Improving a minibinder against a Sphingomonas peptidase A2 domain-containing protein

Target sequence: MTFAQPHVLRINRDPWGGHFVAAMMVNGVRIRAIVDTGAAYTILSADDARATGADRAVQREETAIGIGGYTRLGVARVASVEIGGQSLGRMAMRIGQRGMPYTLLGQPEIARLGRVTIEDGVMTITPRALTTQLAMR

Starting binder sequence: MRPPLTPEEFVRITMQFPIHEAPDGRLIPDRERMLAKVAELSRPQLRVLERKLRRQIRELRRSGRDPEVLRVFEAMLAEVRRRLA

Predicted structure:
């Protein structure tokens, strides 16, 4: 049995868009996501939902409000999610409308990964166990 | 490799918020998170958001529907304007 070991995740600001972009594994498929500390939920793009099979795991819908009006988002049960060597296991993920070009990694998932600091264009996410250890030093 | 997001695209994709439906049918937005999101936008993104908020506020005022959403959008517009000032 192999265990993923949590790491300090360091993300440079993307030079062309000014966003932080991280890789994540969803149902064993590697996707890229904008790391969005202000997002209430992680939202898969329609393309990423298709690539990961999440579009076939929708169990319910919920209403969302955007700047363009109201819409319905599918809520899928995703079997596995891994980010920065940390498994988040099975979790619910929303699926965005067609035309959404990127997946957003939201605050609840970011908080589970650890403490976020942003300094000099680098976002650092430090797992809680490591955060306690570093603070004692 | 995906192309960079324009300010218009960024606002369109990131300013989407699931809404909780209360038992009595009221739509309850996540005010704290929606306002916090405004603080993360660049000036070009804020200009896009201002324009779109003005449109949405006019529609909500005209309809008289979803007063909780209207109040949050009004607070967001005030914050946008404060930051653009």
């Amino acid at each position: 049995m192999t265990f993923a070991q949590p790491h300090v995740l360091r993300i440079n600001r993307d030079p062309w868009g000014g966003h932080f972009v991280a890789a994540m594994m969803v149902n064993g498929v590697r996707i890229r996501a904008i790391v969005d500390t202000g997002a209430a939920y992680t939202i898969l793009s329609a393309d990423d939902a298709r690539a990961t099979g999440a579009d076939r795991a929708v169990q319910r819908e919920e209403t969302a409000i955007g700047i363009g009006g109201y819409t319905r988002l599918g809520v899928a049960r995703v079997a596995s999610v891994e980010i920065g060597g940390q498994s988040l296991g099975r979790m619910a993920m929303r699926i965005g409308q067609r035309g959404m070009p990127y997946t957003l990694l939201g605050q609840p998932e970011i908080a589970r990964l650890g403490r976020v600091t942003i300094e000099d264009g680098v976002m650092t996410i430090t797992p809680r166990a490591l955060t306690t250890q570093l603070a004692m030093r | 490799m995906r192309p960079p997001l324009t300010p218009e695209e960024f606002v369109r994709i990131t300013m989407q918020f699931p809404i909780h439906e209360a038992p009595d049918g009221r739509l309850i937005p996540d005010r704290e998170r929606m306002l916090a999101k405004v603080a993360e936008l660049s000036r070009p993104q804020l200009r896009v958001l201002e324009r779109k908020l003005r449109r949405q506020i006019r529609e909500l005022r005209r309809s008289g529907r979803d007063p909780e959403v209207l109040r949050v959008f009004e607070a967001m517009l005030a914050e946008v304007r404060r930051r653009l000032a």

Nothing here was measured in a lab: both the structures and the effect of each change are computer predictions.

1. M1F/P3F/K52L/E59R is expected to enhance affinity. The binder's Met1 had no lasting contact, whereas Phe1 lies against target Val21, Ala33, Ile34 and Tyr102, a largely hydrophobic patch suited to an aromatic ring. Binder Phe3 only grazes target Trp16, and Arg59 only grazes target Gly68. Leu52 keeps the old lysine's contact with target Ile67, without the charge. Better nonpolar packing is a plausible cause, though no mutation is tested alone. All four enter the baseline.

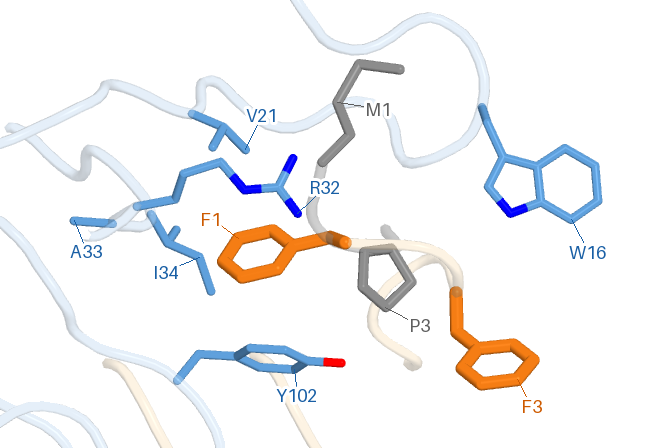
M1F/P3F near target Val21, Ile34 and Tyr102, with the old binder laid onto the new pose (old side chains gray, new ones orange, target residues blue). The close-ups each come from a single predicted structure, whose polar contacts are dashed; the text counts only contacts that most of the models share.

2. I13W/R33M/L52W/D66V is expected to hurt badly. The binder's Ile13 sat against target Pro101 and Leu104; the bulkier tryptophan leaves Leu104 and spreads over Gly99 to Pro101. Binder Val66 cannot make the aspartate's hydrogen bond to target Tyr70. Met33 preserves the contact with target Ala40, and Trp52 adds a hydrogen bond to the backbone of target Ile67, apparently too little to compensate. The baseline stays.

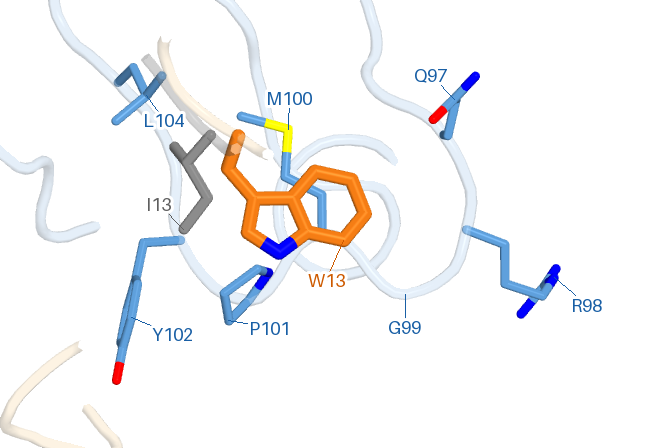
I13W beside target Gly99, Met100, Pro101 and Leu104.

3. F1M/R2P is expected to make a stronger binder. Restoring methionine gives up Phe1's packing but adds a backbone hydrogen bond to target Arg32, while Pro2 brushes target Asp14 and Arg32. The binder's Phe3 now takes over much of the vacated patch, contacting target Val21, Arg32, Ile34 and Tyr102, and its backbone hydrogen-bonds to target His19. The tail seems to sit better this way, and both mutations are carried forward.

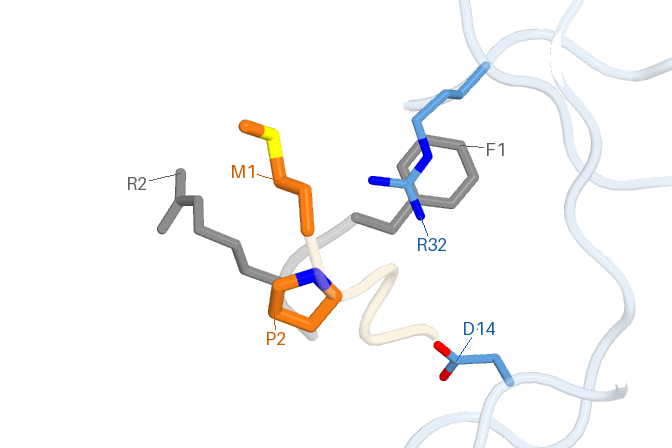
F1M/R2P near target Asp14 and Arg32, with the old binder laid onto the new pose.

4. With F3P/R12E/M15F/P18A, the calculation finds essentially no change. Binder Pro3 retains only target Tyr102 among the phenylalanine's partners, and Glu12 loses a faint contact with target Gly68. As the pose shifts, binder Phe15 and Ala18 form backbone hydrogen bonds with target Ile67 and Ile65, respectively, although Phe17 loses its own to Ile65. Gains along this target segment may offset losses at the tail. The baseline is kept.

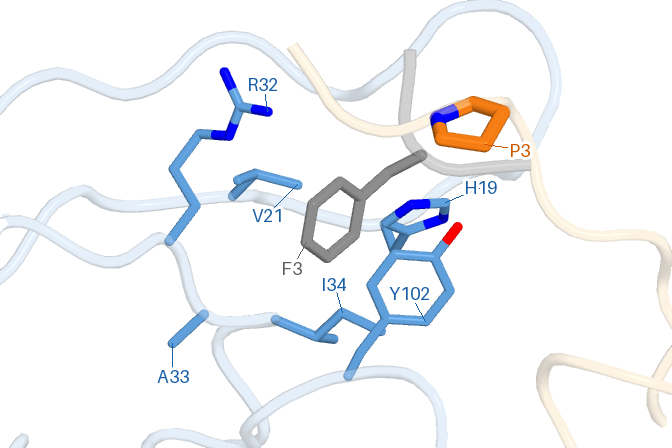
F3P near target Val21, Arg32, Ile34 and Tyr102.

5. V11I/A75E is strongly disfavored by the calculation. Binder residue 11 just brushes target Ile67 as either valine or isoleucine, and residue 75, in helix 4, has no stable target contact in either form. A few contacts even appear elsewhere, so the interface does not explain the drop. The pair is set aside.

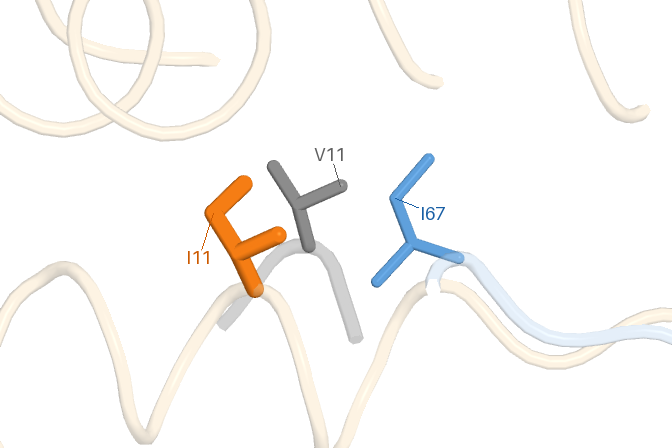
V11I near target Ile67.

6. L5F/R12K/E40F/F73M is expected to reduce affinity sharply. Binder Phe40 removes a negative charge near target Asp36 and rests on target Thr37 and Gly38. Met73 still meets target Ile65, while Lys12 makes no lasting contact. Phe5 keeps the leucine's partners, target His19, Ile34 and Tyr102, but binder Phe3 and Pro4 lose their backbone hydrogen bonds to the target. The larger ring may unsettle the tail. Nothing is kept.

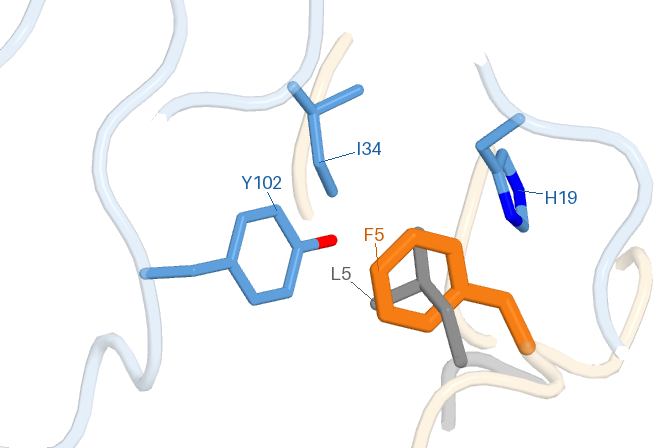
L5F among target His19, Ile34 and Tyr102.

7. F3D/L5F/R33Q/E40R is expected to give a much weaker binder. Binder Asp3, charged and poorly suited to a hydrophobic patch, holds none of Phe3's contacts. Phe5 again keeps the leucine's partners, and again Pro4 loses its hydrogen bond to target Tyr102. Gln33 still touches target Ala40. Arg40 replaces the like charge near target Asp36 and hydrogen-bonds to target Thr37, but the loosened tail probably outweighs this. The baseline stands.

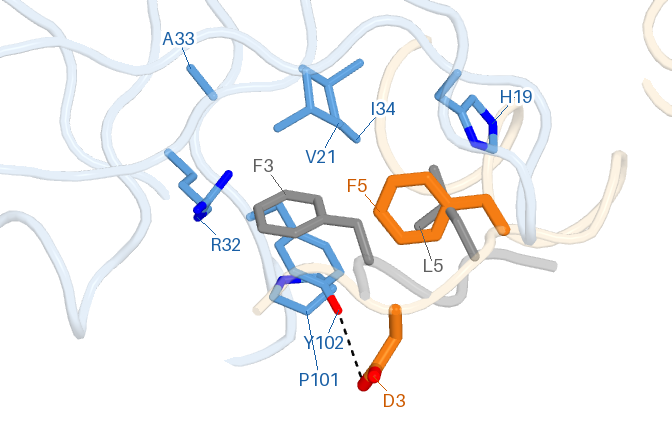
F3D/L5F near target His19, Val21, Ile34 and Tyr102.

8. F10I/L49A/D66K/M76R is expected to hurt. Binder Ile10 sits more closely against target His19 and Ile34 than the phenylalanine did, and the pose shifts. However, Ala49 no longer reaches target Ile67, and Arg76 trades a light touch on that residue for one on target Gly38. Lys66 loses the hydrogen bond to target Tyr70. Less nonpolar cover for Ile67 and the missing bond are plausible costs, and the set is dropped.

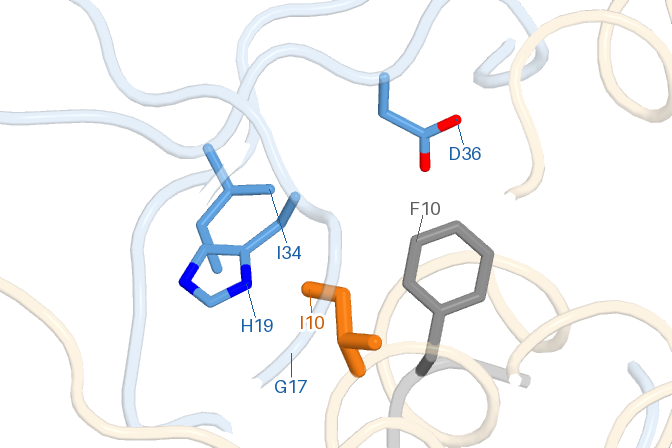
F10I near target His19, Ile34 and Asp36.

9. P7I/V11I/D30E/A75E is favored by the calculation. Binder positions 7, 30 and 75 make no stable target contact before or after, and position 11 still only grazes target Ile67. Elsewhere, the backbone of binder Pro2 gains a hydrogen bond to target Arg32, while Met34 leaves target Ile65. V11I/A75E was strongly disfavored on this same baseline, so adding P7I/D30E makes the difference. The contacts say little about why, and the effect may be indirect. All four join the baseline.

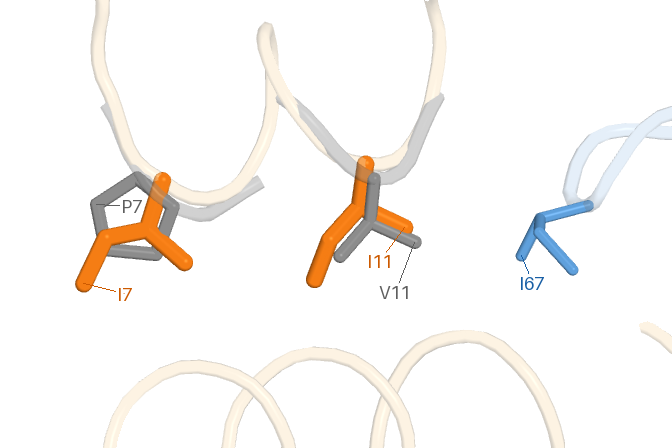
V11I and P7I, shown with target Ile67.

10. P4D/T14W/P18W/R59H is heavily disfavored, and its binding pose cannot be predicted reliably. In the baseline, binder Pro4 hydrogen-bonds through its backbone to target Tyr102, Thr14 rests on target Asp36, Pro18 lies against target Tyr41, and Arg59 skims target Gly68. Two tryptophans may be too much for sites holding small residues, and losing two prolines may loosen the loops. The baseline remains.

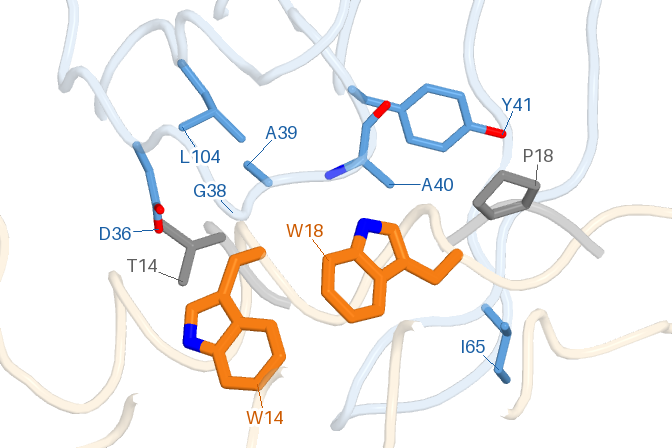
P18W/T14W near target Asp36 and Tyr41, with the variant laid onto the earlier design's pose.

11. F3L/F17L is expected to reduce affinity substantially. Binder Leu3 keeps target Val21, Arg32 and Tyr102 and gains a backbone hydrogen bond to target His19, but misses target Ile34. Leu17 retains the backbone bond to target Ile65 and adds packing there. The pose shifts, however, and the binder loses contacts with target Trp16, Ile43 and Met100. That rearrangement may matter more than the local changes. Neither mutation is adopted.

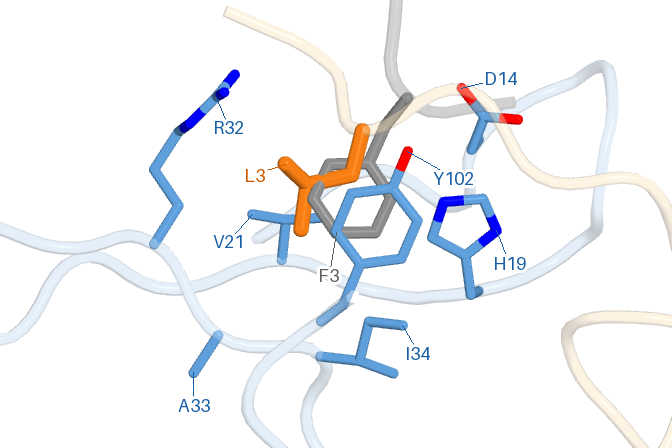
F3L near target Val21, Arg32, Ile34 and Tyr102.

12. L52R/V72I is expected to hurt considerably. Binder Arg52 still lies against target Ile67, and position 72 stays out of steady contact. Farther away, binder Pro2 loses its hydrogen bond to target Arg32 and Ile13 leaves target Ile34, though other contacts form. A charged side chain may suit Ile67 less well than leucine, consistent with K52L in trial 1, but neither trial isolates that effect. The baseline holds.

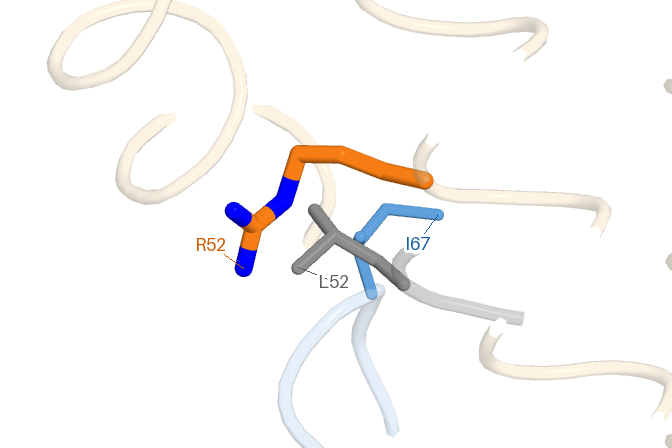
L52R beside target Ile67.

13. The calculation strongly disfavors F10Y/I13L/L49E/L53I and finds no trustworthy pose. In the baseline, binder Phe10 contacts target His19 and Ile34, while Ile13 nestles among target Ile34, Met100, Pro101, Tyr102 and Leu104. Binder Leu49 covers target Ile67, which Leu53 touches lightly. Reshaping the first site while placing a carboxylate at the second could disturb two hydrophobic anchors at once. The variant is discarded.

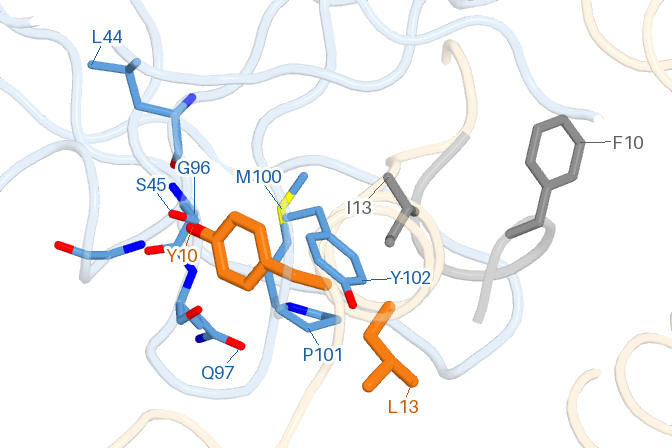
I13L/F10Y near target Met100, Pro101 and Tyr102, with the variant laid onto the earlier design's pose.

14. P2K/F3D/P4F/F17M is expected to be a far weaker binder. Binder Asp3 forms a salt bridge with target Arg32 but gives up the phenylalanine's hydrophobic packing. The backbone bond to target Tyr102 passes from Pro4 to Lys2, Phe4 meets target Asp14, and both of the tail's backbone bonds to target Arg32 vanish. Binder Met17 exchanges a backbone bond to target Ile65 for packing on target Tyr41, Ile43, Ala64 and Leu73. The new contacts seem a poor trade, and the baseline continues.

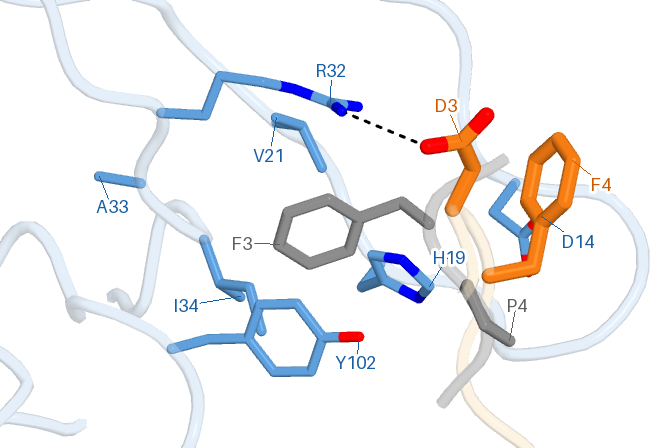
F3D/P4F near target Asp14, Arg32, Ile34 and Tyr102.

15. L27R/R59E is expected to lower affinity markedly. Binder Arg27 lies against target Tyr70, as the leucine did, and returning position 59 to glutamate removes only a glancing contact with target Gly68. These small differences do not account for so large a drop. Both mutations are left out.

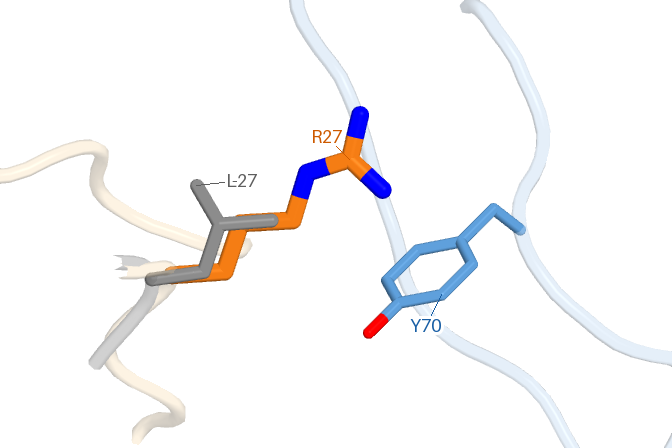
L27R beside target Tyr70.

16. F17L/E40Q/L53Q/Q56L is strongly disfavored by the calculation. In a shifted pose, the binder's now neutral Gln40 hydrogen-bonds with target Arg13, Val35 and Thr37 and contacts target Ile118 and Met123. Meanwhile, binder Leu17 loses the backbone bond to target Ile65, and Gln53 and Leu56 lose their light contacts around target Ile67. The binder appears to gain one site at the expense of its hold on another. The baseline is unchanged.

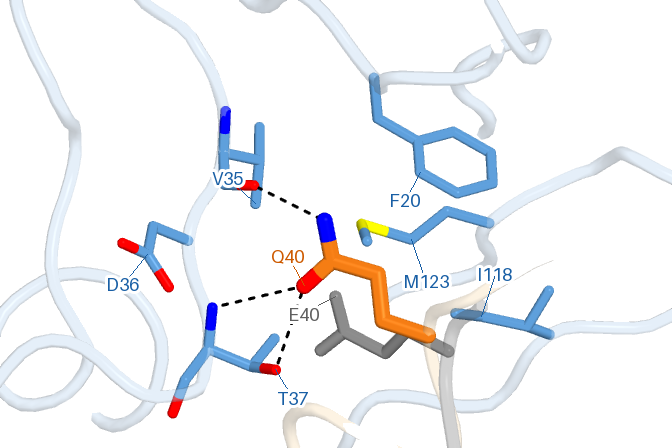
E40Q near target Val35, Asp36 and Thr37, with the old binder laid onto the new pose.

17. F10M/I13F is expected to hurt greatly. Binder Met10 keeps the contacts with target His19 and Ile34. Phe13, however, moves toward target Gly99, keeping Met100 and Pro101 but leaving Ile34, Tyr102 and Leu104. Binder Met1 and Pro4 also lose backbone hydrogen bonds. Tryptophan sat similarly in trial 2, suggesting that aromatic rings fit this site less well than isoleucine. The pair is not retained.

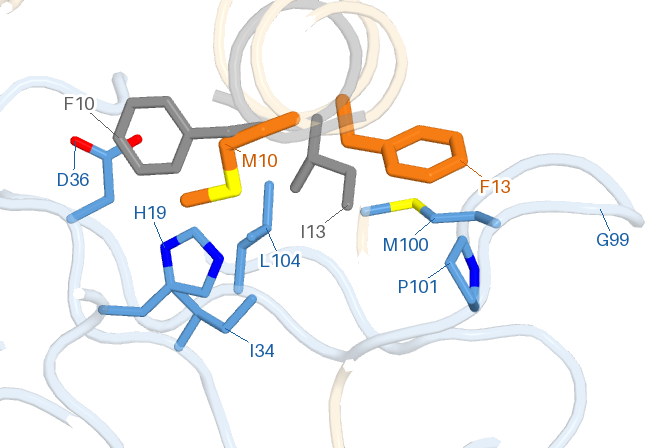
I13F/F10M near target His19, Ile34, Pro101 and Leu104.

18. F10N/P18Y/Q56V/F73W is expected to be a much weaker binder, with its placement left uncertain. Polar Asn10 replaces a binder ring that lay on target His19 and Ile34, and Val56 replaces a glutamine that skimmed target Ile67 to Gly69. Tyr18 and Trp73 add bulk where the binder met target Tyr41 and Ile65, respectively. Lost packing and crowding are both possible causes. The baseline stays in place.

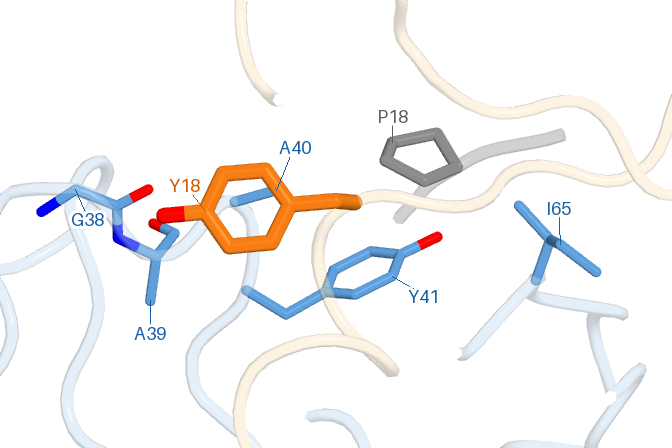
P18Y near target Ala40 and Tyr41, with the variant laid onto the earlier design's pose.

The best design comes from trial 9 and differs from the start by R2P/P3F/P7I/V11I/D30E/K52L/E59R/A75E. It is expected to be a much stronger binder, and its interface is predicted with confidence.

Final binder sequence: MPFPLTIEEFIRITMQFPIHEAPDGRLIPERERMLAKVAELSRPQLRVLERLLRRQIRRLRRSGRDPEVLRVFEEMLAEVRRRLA

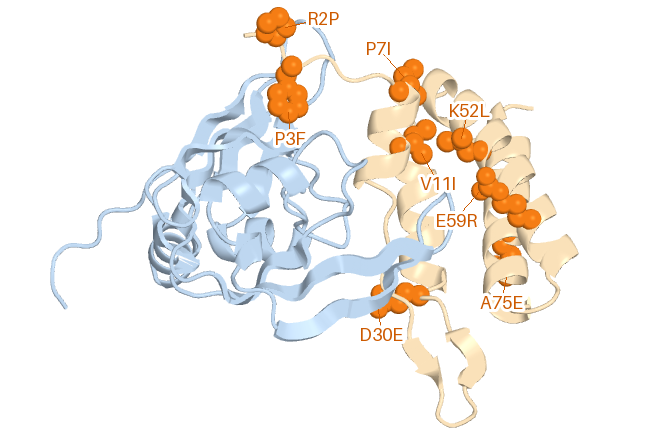
The whole final complex, with the target pale blue, the binder pale orange and side chains that differ from the start as orange spheres.

The predictions favor a binder that covers two hydrophobic regions, although every trial combined mutations, so single-position preferences are inferences. At the first region, around target Ile34 and Tyr102, they favor phenylalanine at binder positions 3 and 10, leucine at 5 and isoleucine at 13. A proline-rich tail adds backbone hydrogen bonds to target Arg32 and Tyr102. Phe3 is not indispensable, since one variant with proline there held level.

At the second region, target Ile65 and Ile67, they favor nonpolar side chains: binder Ile19, Val69 and Phe73 against the former, and Met15, Leu49 and Leu52 against the latter, with Phe17 supplying a backbone hydrogen bond to Ile65. Binder Asp66 hydrogen-bonds to target Tyr70, and Lys37 forms a salt bridge with target Asp36.

The predictions disfavor variants with aspartate at binder position 3, an aromatic ring at 5, 13 or 18, or a new charge facing target Ile67. No variant that relieved the like-charge pairing of binder Glu40 and target Asp36 came out ahead. What the calculation seems to favor most is keeping both regions covered and the tail's backbone bonds in place.